# Reading an antibody interface, one mutant at a time

The starting design is an antibody Fv modelled against 5-carboxymethyl-2-hydroxymuconate Delta-isomerase from Rickettsiales. Structures and binding effects here are model predictions, so experiments might show something different.

Target: MPHAVIEYTTNVNYPTEFAKITQIVHNVMIQSKLFSVKDIKTRSHKIDDFLLGEKGRQGSFVHVTIYLLEGRTILQKQTLSETLLEALQAPLINVDQLTINIQEIVKDTYRKHVRS

Starting design: VH: QVQLVQSGAEVKKPGSSVKVSCKASGGTFDFSNGGWVRQAPGQGLEWVGSVQTYLDTTNYARKFQGRVTITADKSSNIAYMELTSLRFEDTAVYYCARGGEYEEDEDEGGLILGLAVWGQGTTVTVSS VL: QSALTQPPSASGSPGQSVTISCTGTYNDDRYMDAISWYQQHAGKVPKLMIFEATERLSGVPDRFSGSKSGNTASLTVSGLQAEDEADYYCSSSRGFFKYVVFGGGTKLTVL

Computed backbone of the complex, before any changes:
């Protein structure tokens, strides 16, 4: 852990290559000091089939979910989500809605293997 | 056990510039969670600004915008604060400071959201 | 100007308790989310005492306690001792120290 997962609609002319958006999210995860850098896993998914409210397919969104282990304080999680939102404002200027969710996962059911 | 070591005291004339350095000692330096604080004689603490090295962004207190430049060199582990167009009221002690970090288990984060590590301070005197 | 207001002074006798307030001047309590308290003896570097409004830094005596209610944070020093005579600053931060503000400071006198 952690995993940062970005879902984005394909109906937007993004002002930068989306790989750079993924890199910004990854760098915010590093900046936070909440994680071992070697364990941060950041990825994005194109979403081709989507609806946003009454705009339907004319609406656009980017949603970021941060999966992290339990044990962080509310303040640490709030600071992380606020920092992500702020860092993504300019590069996602053409997106109708940008949302960030912090999702805790239970430590006792999480397993990891690292190949040496 | 990280210590922040700053450059020595400086005497400057009005209208000149000063550049203060801050180097980490006794560990790995990362200035991404900190910034610069000043204290004029007999006065309180003032935030000057910060640089967020992983985001390549800076944020300066309004009072210093246009006169301050804060940089960090990841390869040398040195951060800098440069203040230009010096005035008599810029006479102060300038500190670098950063947040603390826990030693944590893998996957358990620990950042102290307070300035736990301070440099010794650099006295800047502006006099004619 | 500081967005955090502290009384300029406070005093108490040895063994008593004193409380120093820190009030935000904005109608946005996000500045109070990461209140920290610093102690500074004359001629010394500031020392972090309390972070995240209520958390005591390791090595800080438990007679120092922090609290927050609404737009006001408080530092309480109980069992007041002579060495507690110092200047005390509150500070608020956001964005992993991207935005930081200090209160004006409170001079604590031990009578």
């Amino acid at each position: 852990m952690p995993h940062a997962v970005i879902e984005y609609t394909t109906n937007v002319n993004y002002p930068t290559e989306f790989a750079k958006i993924t890199q910004i999210v990854h760098n915010v995860m590093i900046q936070s000091k909440l994680f071992s850098v070697k364990d941060i896993k950041t990825r994005s998914h194109k979403i081709d089939d989507f609806l946003l409210g009454e705009k339907g397919r004319q609406g656009s969104f980017v949603h970021v979910t941060i999966y992290l282990l339990e044990g962080r304080t509310i303040l640490q999680k709030q600071t992380l989500s606020e920092t992500l939102l702020e860092a993504l404002q300019a590069p996602l200027i053409n997106v109708d809605q940008l949302t960030i969710n912090i999702q805790e996962i239970v430590k006792d059911t999480y397993r990891k293997h690292v190949r040496s | 056990q990280v210590q922040l070591v700053q450059s020595g005291a400086e005497v400057k004339k009005p209208g000149s510039s000063v550049k203060v350095s801050c180097k980490a000692s006794g560990g790995t330096f990362d200035f991404s969670n900190g910034g610069w604080v000043r204290q004029a004689p007999g006065q309180g603490l003032e935030w000057v600004g910060s640089v967020q090295t992983y985001l390549d962004t800076t944020n300066y207190a309004r009072k210093f915008q246009g006169r301050v430049t804060i940089t960090a060199d990841k390869s040398s582990n040195i951060a800098y604060m440069e203040l230009t167009s010096l005035r008599f009221e810029d006479t102060a002690v300038y500190y670098c400071a950063r947040g603390g970090e826990y030693e944590e288990d893998e996957d358990e984060g620990g950042l102290i959201l307070g300035l736990a590590v301070w440099g010794q301070g650099t006295t800047v005197t502006v006099s004619s | 100007q500081s967005a955090l207001t502290q009384p300029p002074s406070a005093s108490g006798s040895p063994g008593q308790s004193v409380t120093i307030s820190c009030t935000g001047t904005y109608n946005d309590d996000r500045y109070m989310d990461a209140i920290s308290w610093y102690q500074q003896h004359a001629g010394k570097v500031p020392k972090l005492m309390i972070f995240e409004a209520t958390e005591r830094l390791s090595g800080v005596p438990d007679r120092f306690s922090g609290s927050k209610s609404g737009n006001t944070a408080s530092l309480t020093v109980s069992g007041l001792q002579a060495e507690d005579e110092a200047d005390y600053y509150c500070s608020s931060s956001r964005g992993f120290f991207k935005y930081v503000v200090f209160g004006g400071g409170t001079k604590l006198t031990v009578l």

Residues are numbered sequentially along each chain. VH CDR-H1 and CDR-H2 sit on the target helix bearing Asn27 and Gln31, and reach Lys33 in the following loop. VL rests along the helix spanning Leu75 to Glu86, while the acidic CDR-H3 reaches target Lys107 and Lys112. This design is our first lead. Below, binder residues carry VH or VL; the others belong to the target.

## 1. What do VL A34K in CDR-L1 and E52L in CDR-L2 do?

Result: Predicted affinity decreases sharply. In the lead, both residues lie against Leu75, and VL Glu52 hydrogen-bonds to Thr73. Leucine cannot make that bond, and lysine may crowd Leu75. The model cannot place this mutant reliably.

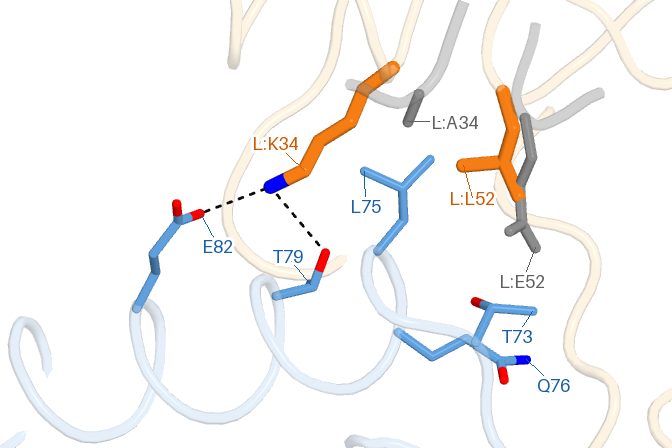
VL A34K and E52L near Thr73 and Leu75, with old side chains gray, new ones orange and target residues blue. Each close-up shows one of several predicted models, with close polar atoms joined by dashes; the text counts only contacts that most of the models share.

## 2. How do VH Y54N and L55Q in CDR-H2 fare with VL R30P?

Result: The mutant is far less likely to bind, by the model, and its position is uncertain. VH Tyr54 covers Ile30 and Gln31, VH Leu55 covers Asn27 and Val28, and VL Arg30 only grazes Glu82. Polar amides may cover this helix poorly, though the proline could also contribute.

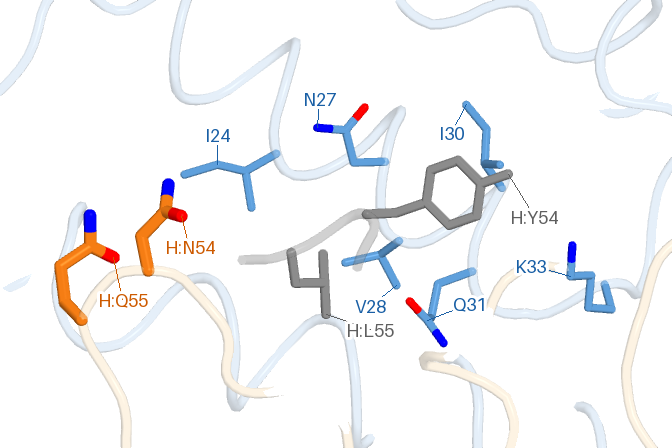
VH Y54N and L55Q, overlaid on the earlier pose, near Asn27, Val28, Ile30 and Gln31.

## 3. What about VH N33V, L55I and E106K, one in each heavy-chain CDR?

Result: Predicted affinity is essentially unchanged, and the current lead stays. VH Val33 keeps contact with Lys33 but loses the hydrogen bond to Gln31's backbone. VH Ile55 keeps leucine's contacts and adds Gln31. VH Lys106 trades a Lys112 salt bridge for contact with Ser36. Gains and losses may cancel.

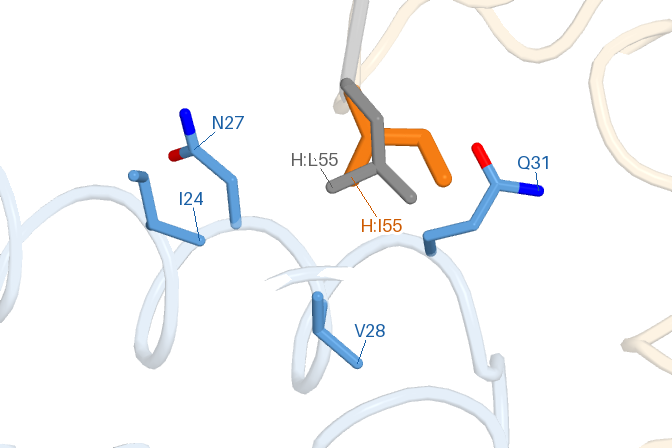
VH L55I beside Asn27, Val28 and Gln31.

## 4. What happens when VH Y54Q joins VL E52K?

Result: A much weaker binder is expected, with no dependable placement. Glutamine removes the ring over Ile30 and Gln31, while lysine reverses the charge of Thr73's hydrogen-bond partner. Either could be responsible.

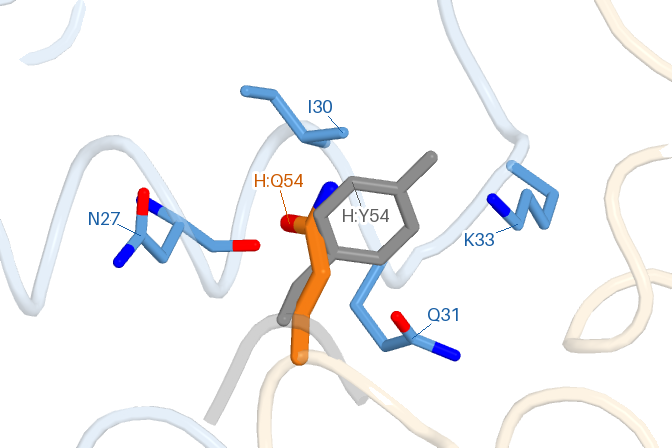
VH Y54Q near Asn27, Ile30 and Gln31.

## 5. How does VH S32D in CDR-H1 combine with T53L and L55I in CDR-H2?

Result: Predicted affinity falls steeply, and no clear pose emerges. In the lead, VH Ser32 makes a backbone hydrogen bond to Gln31, which VH Thr53 just brushes. Since mutant 3 tolerates L55I, the added charge at VH 32 or bulk at VH 53 is the likelier cause.

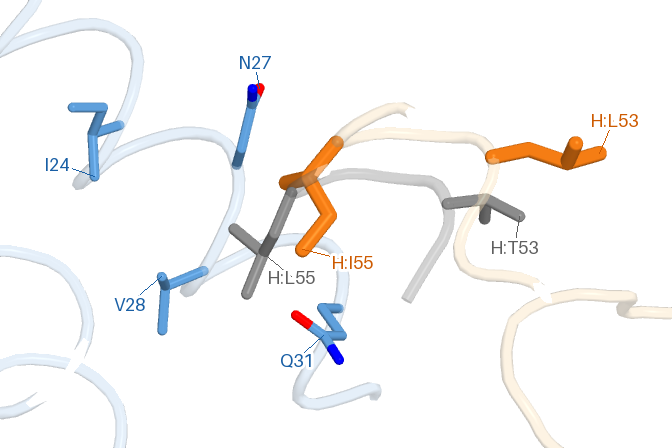
VH T53L and L55I near Asn27, Val28 and Gln31.

## 6. What follows from VL G95S and F96S in CDR-L3?

Result: By the model, binding becomes far less likely. VL Gly95 makes little contact, but VL Phe96 nestles against Ser32, Thr79, Leu80 and Thr83, bridging both helices. Serine is probably too small for that space, although the mutant's pose is too uncertain to tell.

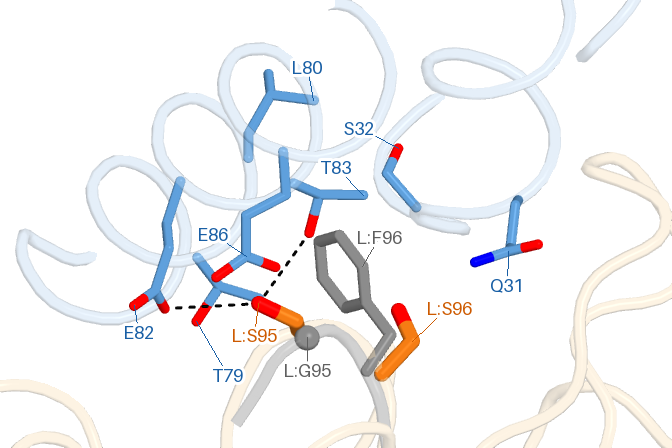
VL G95S and F96S near Ser32, Thr79, Leu80 and Thr83.

## 7. What do VH T53P in CDR-H2 and G109P in CDR-H3 bring?

Result: Predicted affinity increases, and this mutant becomes the current lead. VH Pro53 skims Gln31 as threonine does. VH Pro109 rests on Phe35 and Ser36, where glycine only brushes Leu34 and Arg72. VH Asp107 also no longer sits near the like-charged Asp39. Proline may help by adding nonpolar contact and stiffening the loops.

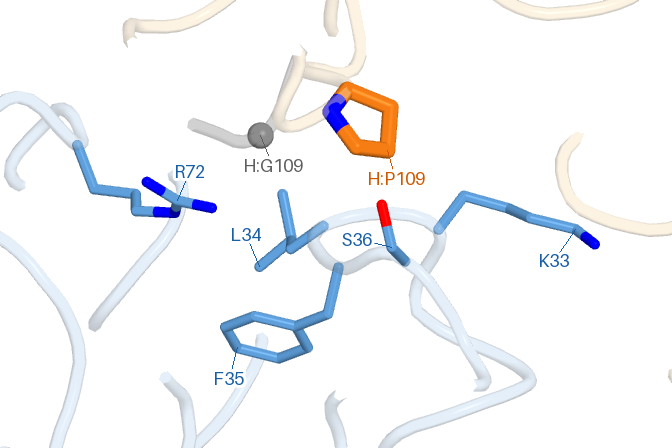
VH G109P beside Leu34, Phe35, Ser36 and Arg72.

## 8. Where do VH P109D and VL R94H take us?

Result: The mutant is expected to be a weaker binder than the current lead. VH Asp109 gives up the Phe35 and Ser36 contacts, and VL His94 loses arginine's faint touch on Glu82. Hydrogen bonds from VH Tyr54 to Gln31 and VL Tyr99 to Glu86 also go. This fits a useful role for proline without isolating it.

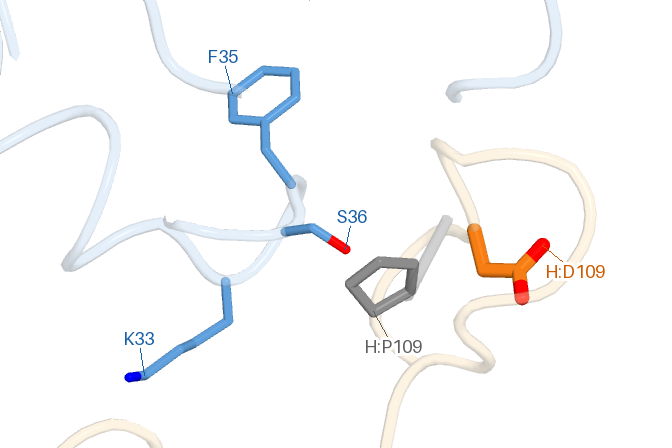
VH P109D near Lys33, Phe35 and Ser36.

## 9. What is the effect of VH G110K and L113I in CDR-H3 with VL F96W?

Result: Predicted affinity decreases greatly. VH Ile113 loses leucine's hold on Leu75 and Gln76, and VH Lys110 finds no lasting partner. VL Trp96 still spans the helices, gaining Gln31 and Thr83 but losing Leu34, while VH Tyr54 parts from Gln31. Shape, and not just hydrophobicity, seems to matter.

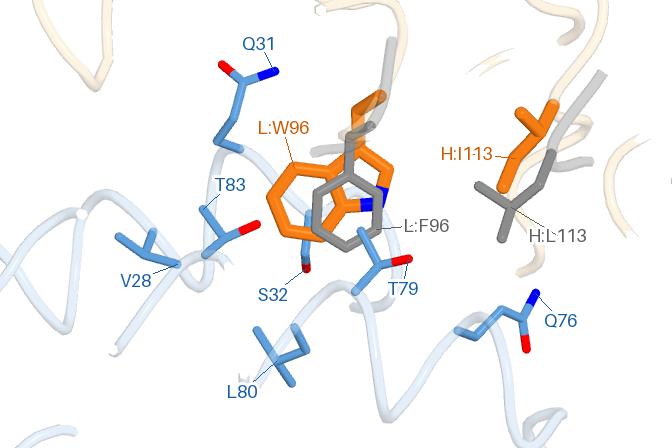
VL F96W and VH L113I near Gln31, Ser32, Gln76 and Leu80.

## 10. How does VH D105Q in CDR-H3 pair with VL F96L?

Result: This mutant is expected to bind much more weakly, and the model settles on no pose. Glutamine cannot keep the current lead's salt bridge from VH Asp105 to Lys107, and leucine may fill the space between the helices less well than phenylalanine.

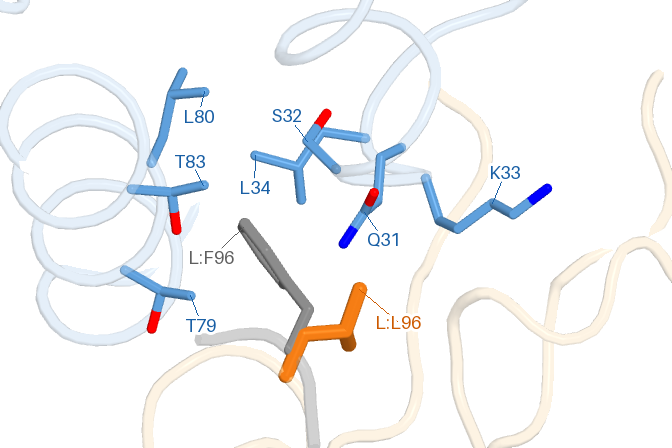
VL F96L near Ser32, Leu34, Thr79 and Leu80.

## 11. What comes of VH S32D with D107P in CDR-H3?

Result: The modelled likelihood of binding drops sharply, leaving the pose unresolved. In the current lead, VH Ser32 only grazes Gln31 and Lys33, and VH Asp107 grazes Ser36, so contacts explain little. S32D also appears in mutant 5, making it a suspect, though proline could distort CDR-H3.

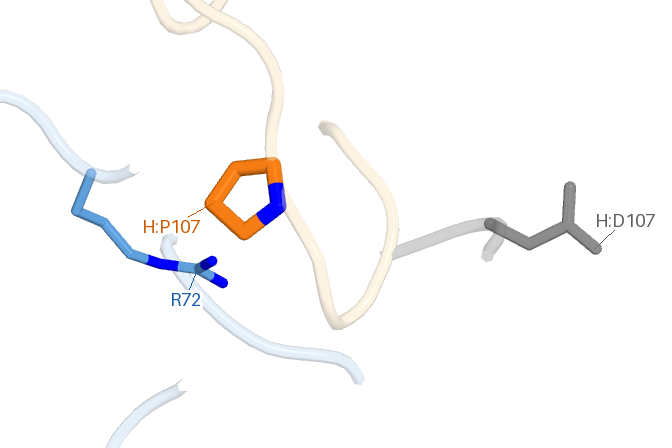
VH D107P, overlaid on the earlier pose, near Arg72.

## 12. What do VH Y54W and VL G95N do together?

Result: A stronger binder is expected, and both changes enter the current lead. VH Trp54 keeps tyrosine's contacts with Ile30 and Gln31, adding packing and a backbone hydrogen bond at Asn27. VL Asn95 lies against Thr83 and hydrogen-bonds to Glu86, where glycine offers no side chain. Either gain could account for the improvement.

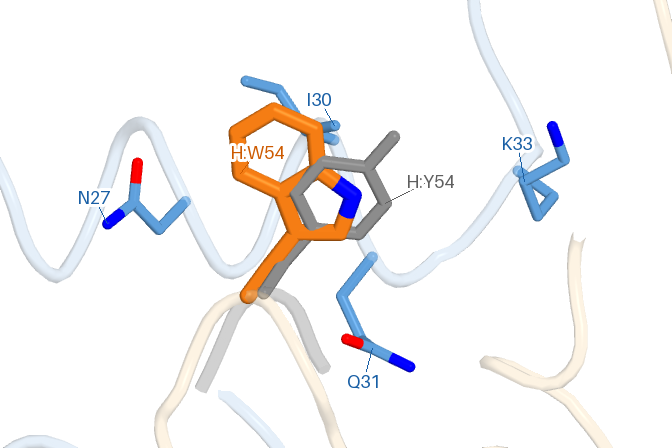
VH Y54W beside Asn27, Ile30 and Gln31.

## 13. How do VH E104L and E108Q in CDR-H3 fare with VL E55K in CDR-L2?

Result: The mutant is more likely to bind, by the model, and takes over as the current lead. VH Leu104 settles on Gly71 and Arg72, where glutamate only brushes Gly71. VH Gln108 stays on Leu69 and replaces the Arg72 salt bridge with a hydrogen bond. VL Lys55 just reaches Thr73. Better packing may contribute, as may shedding negative charge near Glu70.

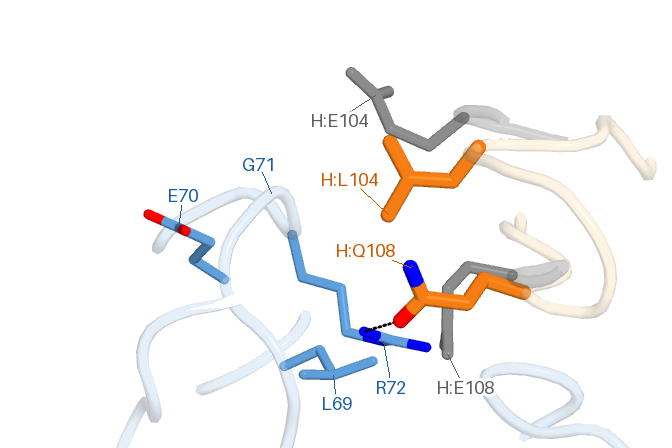
VH E104L and E108Q beside Leu69, Glu70, Gly71 and Arg72.

## 14. What happens with VH Y102I and L113D in CDR-H3?

Result: Predicted affinity decreases. VH Ile102 cannot make tyrosine's hydrogen bond to Gln76, and VH Asp113 only skims Leu75 and Gln76, where leucine fits closely. New contacts from VH Gln108 to Glu70 and Arg72 apparently do not compensate.

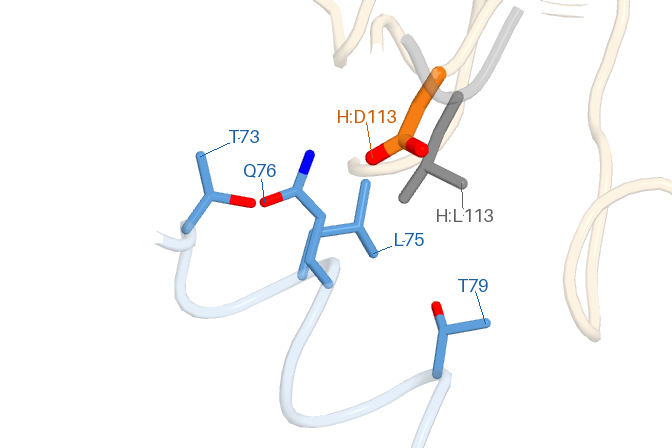
VH L113D near Thr73, Leu75 and Gln76.

## 15. What about VH L111H and L113W in CDR-H3?

Result: The model makes this mutant far less likely to bind. VH His111 touches Lys33 but loses the backbone hydrogen bond to Gln76, and VH Trp113 keeps Gln76 but loses Leu75. Hydrogen bonds from VH Asn33, Trp54 and Tyr102 also disappear, suggesting that the rings disturb the wider fit.

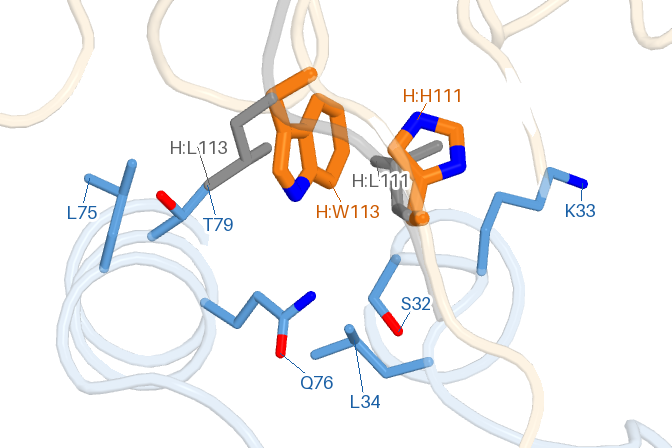
VH L111H and L113W near Lys33, Leu75 and Gln76.

## What does this target want?

Mutant 13 is the best design, with predicted affinity far above the start and a confidently modelled interface. It carries VH T53P, Y54W, E104L, E108Q and G109P, with VL E55K and G95N.

Final design: VH: QVQLVQSGAEVKKPGSSVKVSCKASGGTFDFSNGGWVRQAPGQGLEWVGSVQPWLDTTNYARKFQGRVTITADKSSNIAYMELTSLRFEDTAVYYCARGGEYELDEDQPGLILGLAVWGQGTTVTVSS VL: QSALTQPPSASGSPGQSVTISCTGTYNDDRYMDAISWYQQHAGKVPKLMIFEATKRLSGVPDRFSGSKSGNTASLTVSGLQAEDEADYYCSSSRNFFKYVVFGGGTKLTVL

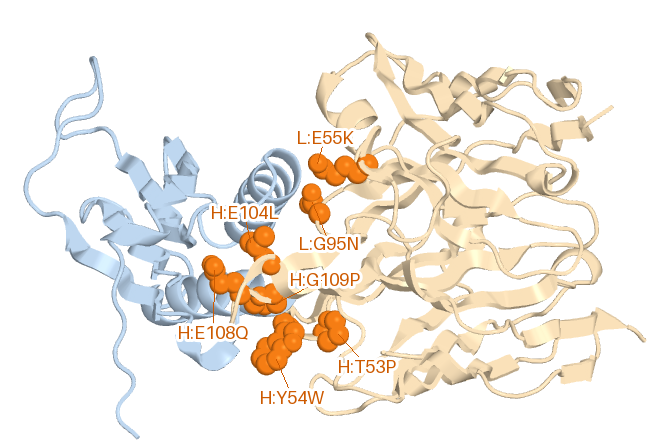
The final complex, with the target pale blue, the binder pale orange and side chains that differ from the start as orange spheres.

Every mutant combines changes, so single-position preferences are inferences. The predictions favor a large aromatic at VH 54 over Ile30 and Gln31, an aliphatic neighbor at VH 55, and phenylalanine at VL 96 between the helices. In CDR-H3 they favor leucine at 104 against Gly71 and Arg72, proline at 109 against Phe35, and leucine at 113 against Leu75.

Around this packing, they favor matched polar partners: VL Glu52 for Thr73, VH Tyr102 and the VH Leu111 backbone for Gln76, VH Gln108 for Arg72, VH Asp105 for Lys107, and VL Asn95, Lys98 and Tyr99 for Glu86. They argue against smaller polar residues at VH 54, aspartate at VH 32 or 109, and replacing VL Glu52, VL Phe96 or VH Leu113, even with another hydrophobic side chain at the last two.